# Side-chain swaps in a minibinder against an actinomycete carrier domain-containing protein

The starting design is a helical minibinder of 88 residues, and the modelling gives it no reliable position on its target, a carrier domain-containing protein from Actinomycetes.

Target sequence: MTTSHTSTVDIVRKLIDQQLNLTSHGFELKHDGNLWDLGMTSLTALGLMLSIEDTFGIELPESALKESTFRSVDAITAAVDAVLGSAQAPPTGEGVSAQS

Starting binder: SRNRIKRALRKHSKRAVREMSQIVEKILQRLNAARRAGDEAGAARLMSFISSVMRFAGRAFPEIARLFAEDPTAEGLEEFLSVLREMQ

In silico complex, binder last:
């Protein structure tokens, strides 16, 4: 297992592609691309959130349940990592940015 | 109240109704599991979570957000799900 952040973002992109029915199967979705411009709606954001919680076995905090969280792959991944990171805060000096 | 929910939902596509039905069903499953376990804090978190997301829906679907605000309970969600299933 190389890095949990890389794995987290790959899983998130897959879930977003499934939820938004994006045209690319190669996960071309830009990490900073605005998902609301790509067809995100309040309903799909709720469905995506539930899929994330089921997939990662986590409960997202209320502070993460807002429009800005679902604006991009990066924002969603950061919310997931914040929950996972508090449970397994290992050193991250090996190939993953320390900020996010 | 069922007729008001039906009238609000007629304004949305059948795909949107189906997606909402699936989401509400998952939420109710988690809420009922928390209630059966006596997990009052978990149940309150789920209801607060739904309220936050319904604010998203309220900007795009104001009639649905208003109807949820009138009965923001598990029982209200169960009635909402029942109507969603009927209209699929």
């Amino acid at each position: 297992m190389t890095t949990s952040h890389t794995s987290t973002v790959d899983i998130v992109r897959k879930l977003i592609d499934q939820q938004l029915n994006l045209t690319s199967h190669g996960f071309e979705l830009k990490h900073d691309g605005n998902l609301w411009d790509l067809g995100m709606t309040s309903l799909t954001a709720l469905g995506l959130m539930l899929s994330i919680e089921d997939t990662f076995g986590i409960e997202l905090p209320e502070s993460a349940l807002k429009e800005s969280t679902f604006r991009s792959v990066d924002a969603i991944t950061a919310a997931v990592d914040a929950v996972l990171g508090s449970a397994q805060a290992p050193p991250t000096g090996e190939g993953v940015s320390a900020q996010s | 109240s069922r007729n008001r929910i039906k009238r609000a939902l007629r304004k949305h596509s059948k795909r949107a109704v189906r997606e909402m039905s699936q989401i509400v069903e998952k939420i109710l499953q988690r809420l009922n599991a928390a209630r059966r376990a006596g997990d009052e804090a978990g149940a309150a978190r789920l209801m607060s979570f739904i309220s936050s997301v319904m604010r998203f829906a309220g900007r795009a679907f104001p009639e649905i957000a208003r109807l949820f605000a009138e009965d923001p309970t598990a029982e209200g969600l169960e009635e909402f799900l029942s109507v969603l299933r009927e209209m699929q």

Every structure and outcome here is computed, not measured. Each mutant is compared with the parent, the best design up to that point, and all swaps are in the binder.

1. What does Phe61→Tyr do in a loop of the binder? Predicted binding is about the same. The swap adds a hydroxyl to the aromatic ring, but neither version docks reliably enough to show whether that group finds a partner. Phe61 stays.

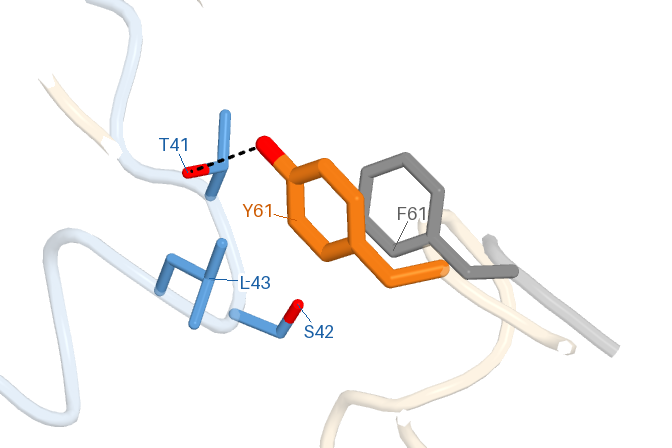
Phe61→Tyr with target Thr41, Ser42 and Leu43, showing the old side chain in gray, the new one in orange and target residues in blue. The close-ups each come from a single predicted structure, whose polar contacts are dashed; some don't hold up in repeat predictions, and the text doesn't count them.

2. How does Ile23→Met fare in helix 2? It is expected to reduce affinity, so the parent keeps Ile23. Methionine is also hydrophobic, but it is unbranched and more flexible. Shape may therefore matter here, though no dependable contacts support the idea.

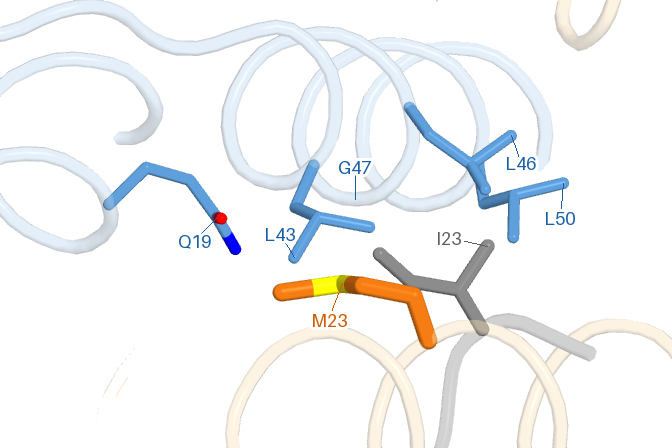
Ile23→Met with target Gln19, Leu43, Leu46, Gly47 and Leu50.

3. What happens when helix 2 takes both Arg15→Asn and Met20→Thr? Predicted affinity hardly moves, and neither swap is kept. A positive charge and a long hydrophobic side chain give way to small polar groups, while the binder's placement remains uncertain.

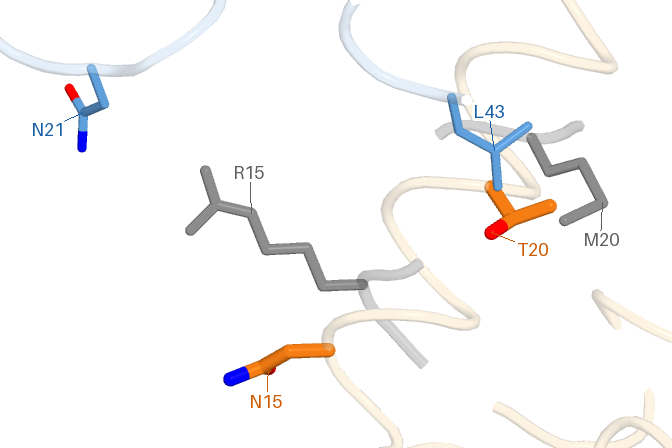
Arg15→Asn and Met20→Thr with target Asn21 and Leu43.

4. What is the effect of Phe56→Asn in helix 3? Predicted binding is weaker, and Phe56 is retained. Trading a large ring for a small amide plausibly removes useful hydrophobic surface, but neither model is firm enough to say what the ring touches.

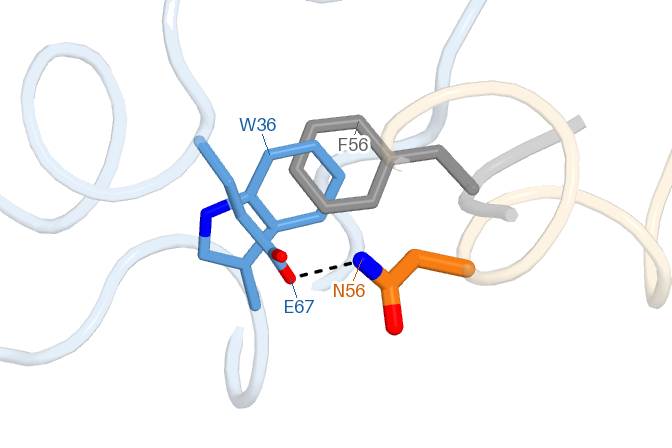
Phe56→Asn with target Trp36 and Glu67, the old binder laid onto the new pose.

5. Does Lys26→Leu in helix 2 make a difference? Expected affinity is essentially unchanged, so Lys26 remains. Putting a hydrophobic side chain in place of this charged one still leaves the binder without a settled position.

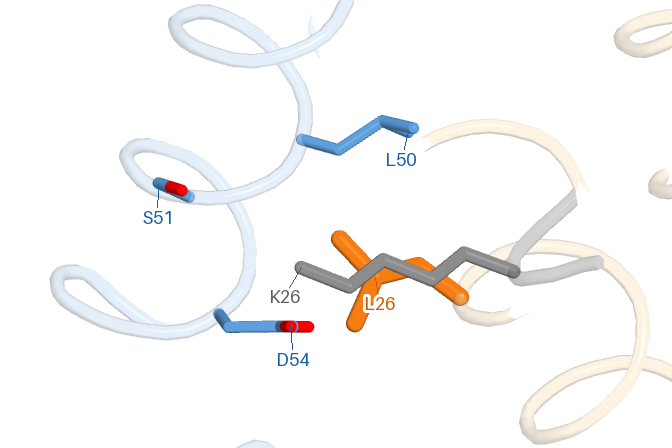
Lys26→Leu with target Leu50, Ser51 and Asp54.

6. What comes of Phe49→Trp in helix 3? The mutant is predicted to bind about as well as the parent, which keeps Phe49. The larger ring brings no evident benefit or cost, and the docking is too uncertain to say why.

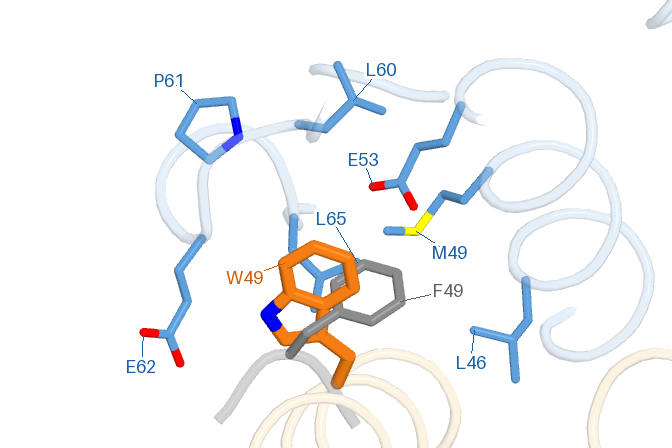
Phe49→Trp with target residues including Leu46, Met49, Glu62 and Leu65.

7. How does the design respond to Gln22→Glu in helix 2? Predicted binding holds level. The swap adds a negative charge with almost no change of shape, and the complex is still poorly defined. It is not carried forward.

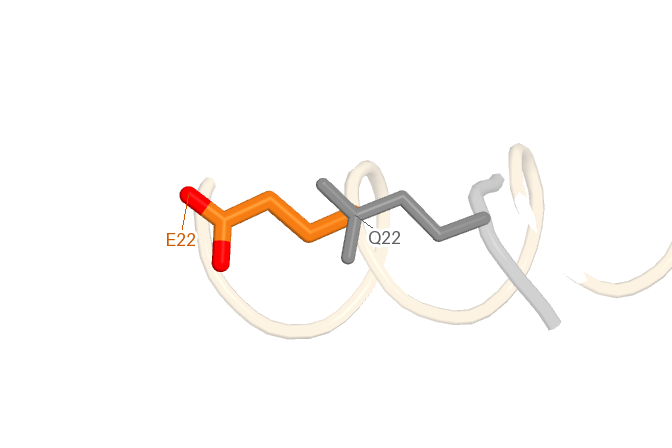
Gln22→Glu, with no target residue close enough to be drawn.

8. What does Arg30→Val do in helix 2? This swap is expected to reduce affinity and is dropped. Valine lacks arginine's charge and reach, and its branching near the backbone suits helices poorly. Without a trustworthy pose, these possible causes cannot be separated.

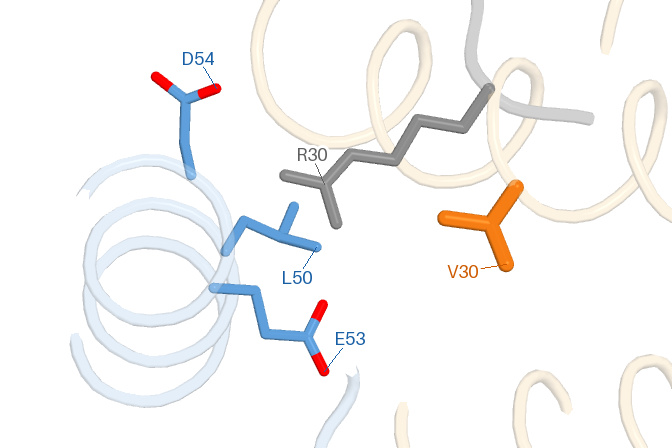
Arg30→Val with target Leu50, Glu53 and Asp54.

9. And what about Arg30→His? Predicted binding is again weaker, so Arg30 stays. There are still no reliable contacts to consult, but histidine, like valine, is shorter than arginine and usually neutral. Together the two mutants suggest a need for length, positive charge or both.

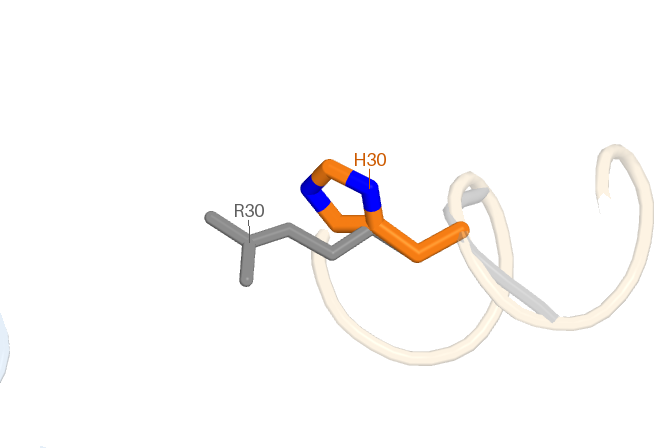
Arg30→His, the old binder laid onto the new pose, with no target residue near enough to be drawn.

10. How does Ala60→Glu fare in helix 3? Predicted binding is far stronger, and this mutant becomes the parent. Where the alanine version has no settled position, the binder now docks in a defined way. Its Glu60 lies against target Thr41 and Ser42 and hydrogen-bonds to the backbone of Ser42. Here a target loop runs into the start of a helix. The first turn of a helix has unpaired backbone NH groups and a partial positive charge, so a carboxylate probably anchors the binder as alanine's methyl group cannot.

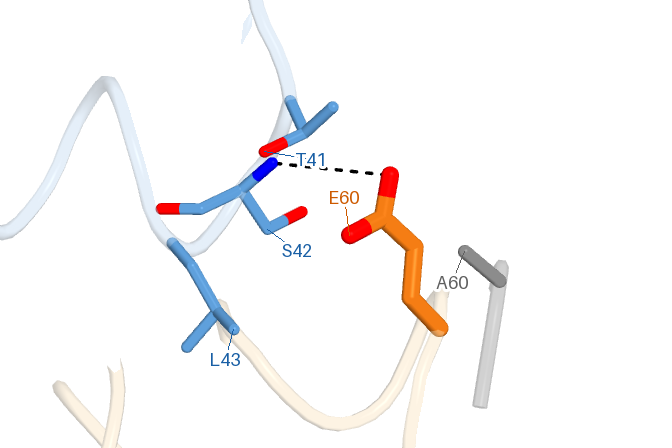
Ala60→Glu with target Thr41, Ser42 and Leu43.

11. What follows from pairing Ile27→Leu in helix 2 with Leu46→Arg in helix 3? The pair is expected to enhance affinity greatly, and both swaps enter the parent. Binder Leu46 has no lasting contact with the target, whereas Arg46 forms a salt bridge with Glu59 in a target loop. Binder Ile27 rests against target Leu50, which Leu27 only grazes. Elsewhere, the backbone of binder Phe49 gains a hydrogen bond to target Glu62, while binder Ile23 loses its contact with target Gly47 and binder Arg30 its hydrogen bond to the backbone of target Leu50. The new charge pair is a likely contributor on this acidic surface, but neither swap is tested alone.

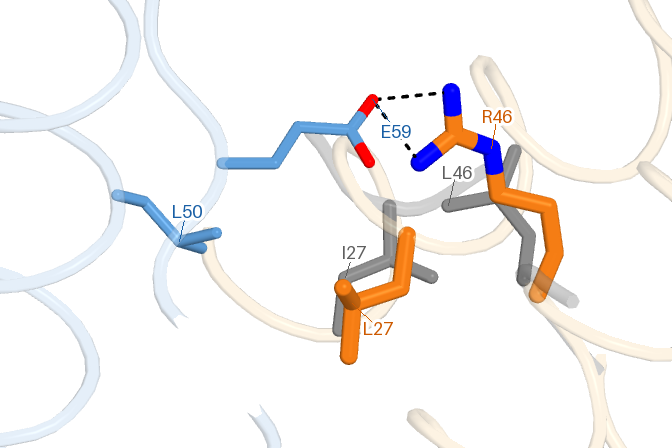
Ile27→Leu and Leu46→Arg with target Leu50 and Glu59.

12. What do Arg30→Met in helix 2 and Arg59→Ile in helix 3 do together? Predicted binding is far weaker, and the parent keeps both arginines. Binder Arg30 forms salt bridges with target Glu53 and Asp54, whereas Met30 merely brushes Glu53. Binder Arg59 lies along target Glu67 and pairs with its charge, whereas Ile59 finds no consistent partner. Losing these charge pairs probably explains the drop, in line with the earlier swaps of Arg30, although each position's share is unknown.

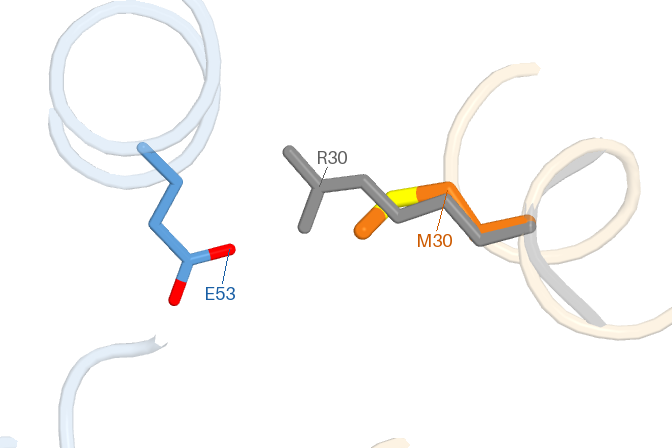
Arg30→Met with target Glu53, the old binder laid onto the new pose.

13. Does Met20→Leu in helix 2 make a difference? Expected affinity stays about level, and Met20 is retained. Both side chains sit against target Leu43, which suggests that either hydrophobic shape can serve at this contact.

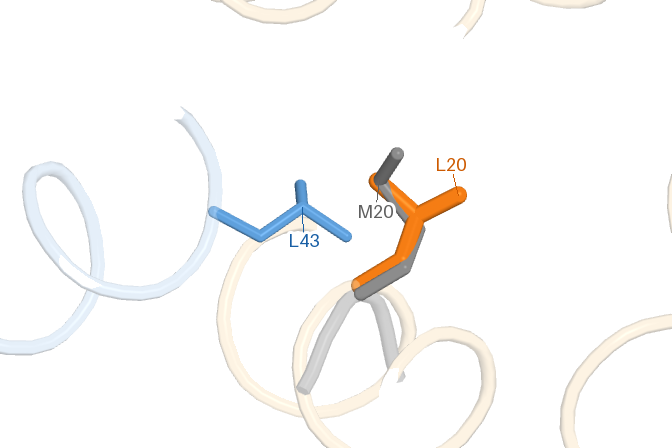
Met20→Leu with target Leu43.

14. What is the effect of Glu19→Leu in helix 2? There is little change in predicted binding, so Glu19 stays. The glutamate touches target Leu43 and hydrogen-bonds to target Thr44, while leucine packs against both. The backbone of binder Phe56 gains a hydrogen bond to target Ser42, but binder Arg30 loses its salt bridge to target Asp54, and the backbone of binder Phe49 its bond to target Glu62. These gains and losses may roughly cancel.

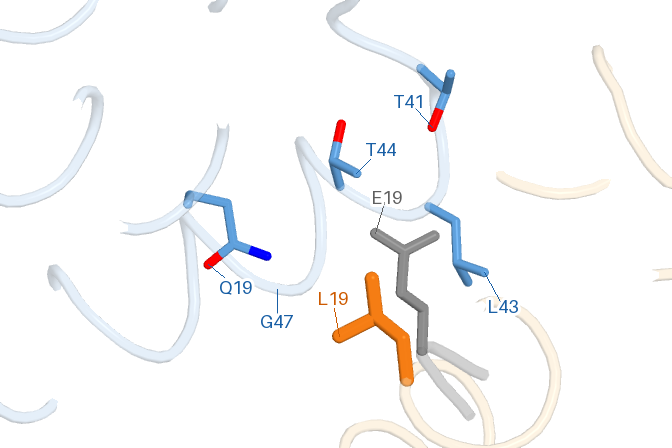
Glu19→Leu with target Gln19, Thr41, Leu43, Thr44 and Gly47.

15. What comes of Phe61→Met in the binder's loop? Predicted binding is stronger, and Met61 is carried forward. Both side chains lean on target Leu43, so the visible difference lies next door. Binder Glu60 gives up its packing and a hydrogen bond with target Ser42, though it still bonds to that residue's backbone. In exchange, it packs against target Leu43 and hydrogen-bonds to its backbone. Flexible methionine may let Glu60 settle onto the start of the target helix better than a rigid ring does. That would fit the neutral tyrosine swap, although it was made in a different parent.

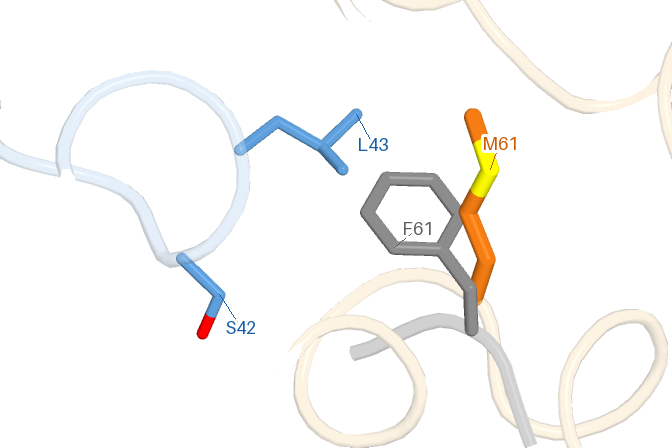
Phe61→Met with target Ser42 and Leu43.

16. How does the design respond to Ser48→His in helix 3? Affinity is expected to be much the same, and Ser48 remains. Serine and histidine each hydrogen-bond to target Glu62, so the larger side chain seems simply to do the same job.

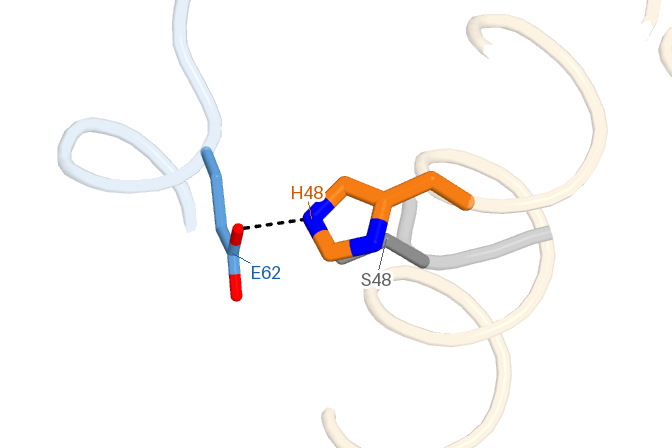
Ser48→His with target Glu62.

17. What happens with Ala16→Leu in helix 2 and Arg46→Ile in helix 3? The combination is expected to reduce affinity, and neither swap is kept. Binder Leu16 packs against target Leu43, which Ala16 scarcely reaches. However, binder Ile46 makes no lasting contact in place of the salt bridge to target Glu59, and binder Glu60 loses its hydrogen bonds to the backbone of target Ser42 and Leu43. The polar losses appear to outweigh the added packing, but the result cannot be assigned to either swap alone.

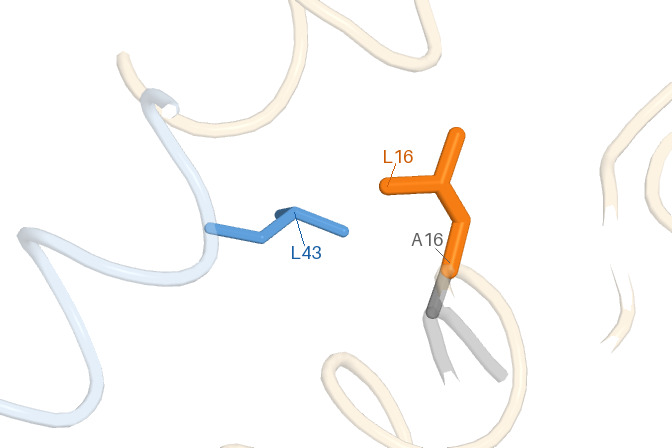
Ala16→Leu with target Leu43.

The best design overall is mutant 15, which carries Ile27→Leu, Leu46→Arg, Ala60→Glu and Phe61→Met. Its predicted binding is far stronger than that of the starting design, and its interface is modelled with confidence.

Final binder: SRNRIKRALRKHSKRAVREMSQIVEKLLQRLNAARRAGDEAGAARRMSFISSVMRFAGREMPEIARLFAEDPTAEGLEEFLSVLREMQ

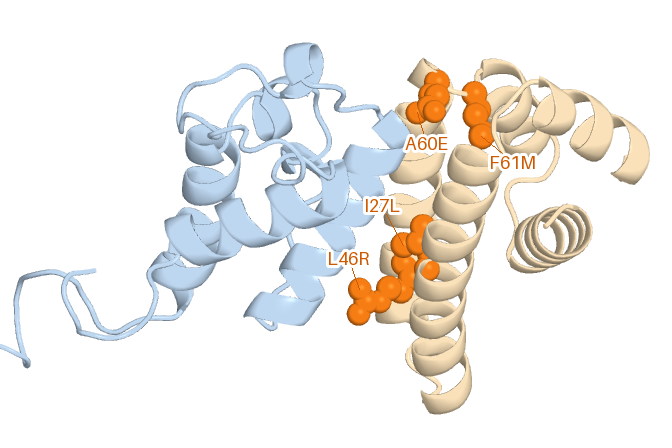
The whole final complex, with the target in pale blue, the binder in pale orange and the side chains that differ from the start as orange spheres.

Against this target, the predictions favor an acidic anchor, a hydrophobic center and positive charges around it. The anchor is binder Glu60, which hydrogen-bonds to target Thr41 and to the backbone of Ser42 and Leu43. Beside it, at binder position 61, methionine is favored over phenylalanine.

In the center, binder Phe56 lies against target Trp36, Leu46, Leu65 and Phe70, among others, and binder Phe49 against target Met49, Glu62 and Leu65. Binder Ile23 meets target Leu43, Leu46 and Leu50, with further packing from binder Met20 and Val53. The predictions prefer phenylalanine to asparagine at binder position 56 and isoleucine to methionine at 23, although both comparisons come from an uncertainly docked parent.

Around this center, the target's acidic residues suit long, basic side chains. Binder Arg30 pairs with target Glu53 and Asp54, binder Arg46 with target Glu59, and binder Arg59 with target Glu67. Binder Lys26 also pairs with target Asp54, though replacing it in the starting design changes little. Binder positions 19, 20, 48 and 49 likewise tolerate the alternatives tried. The predictions argue against trading the interface arginines for neutral side chains, and against changes that pull binder Glu60 away from the target's backbone.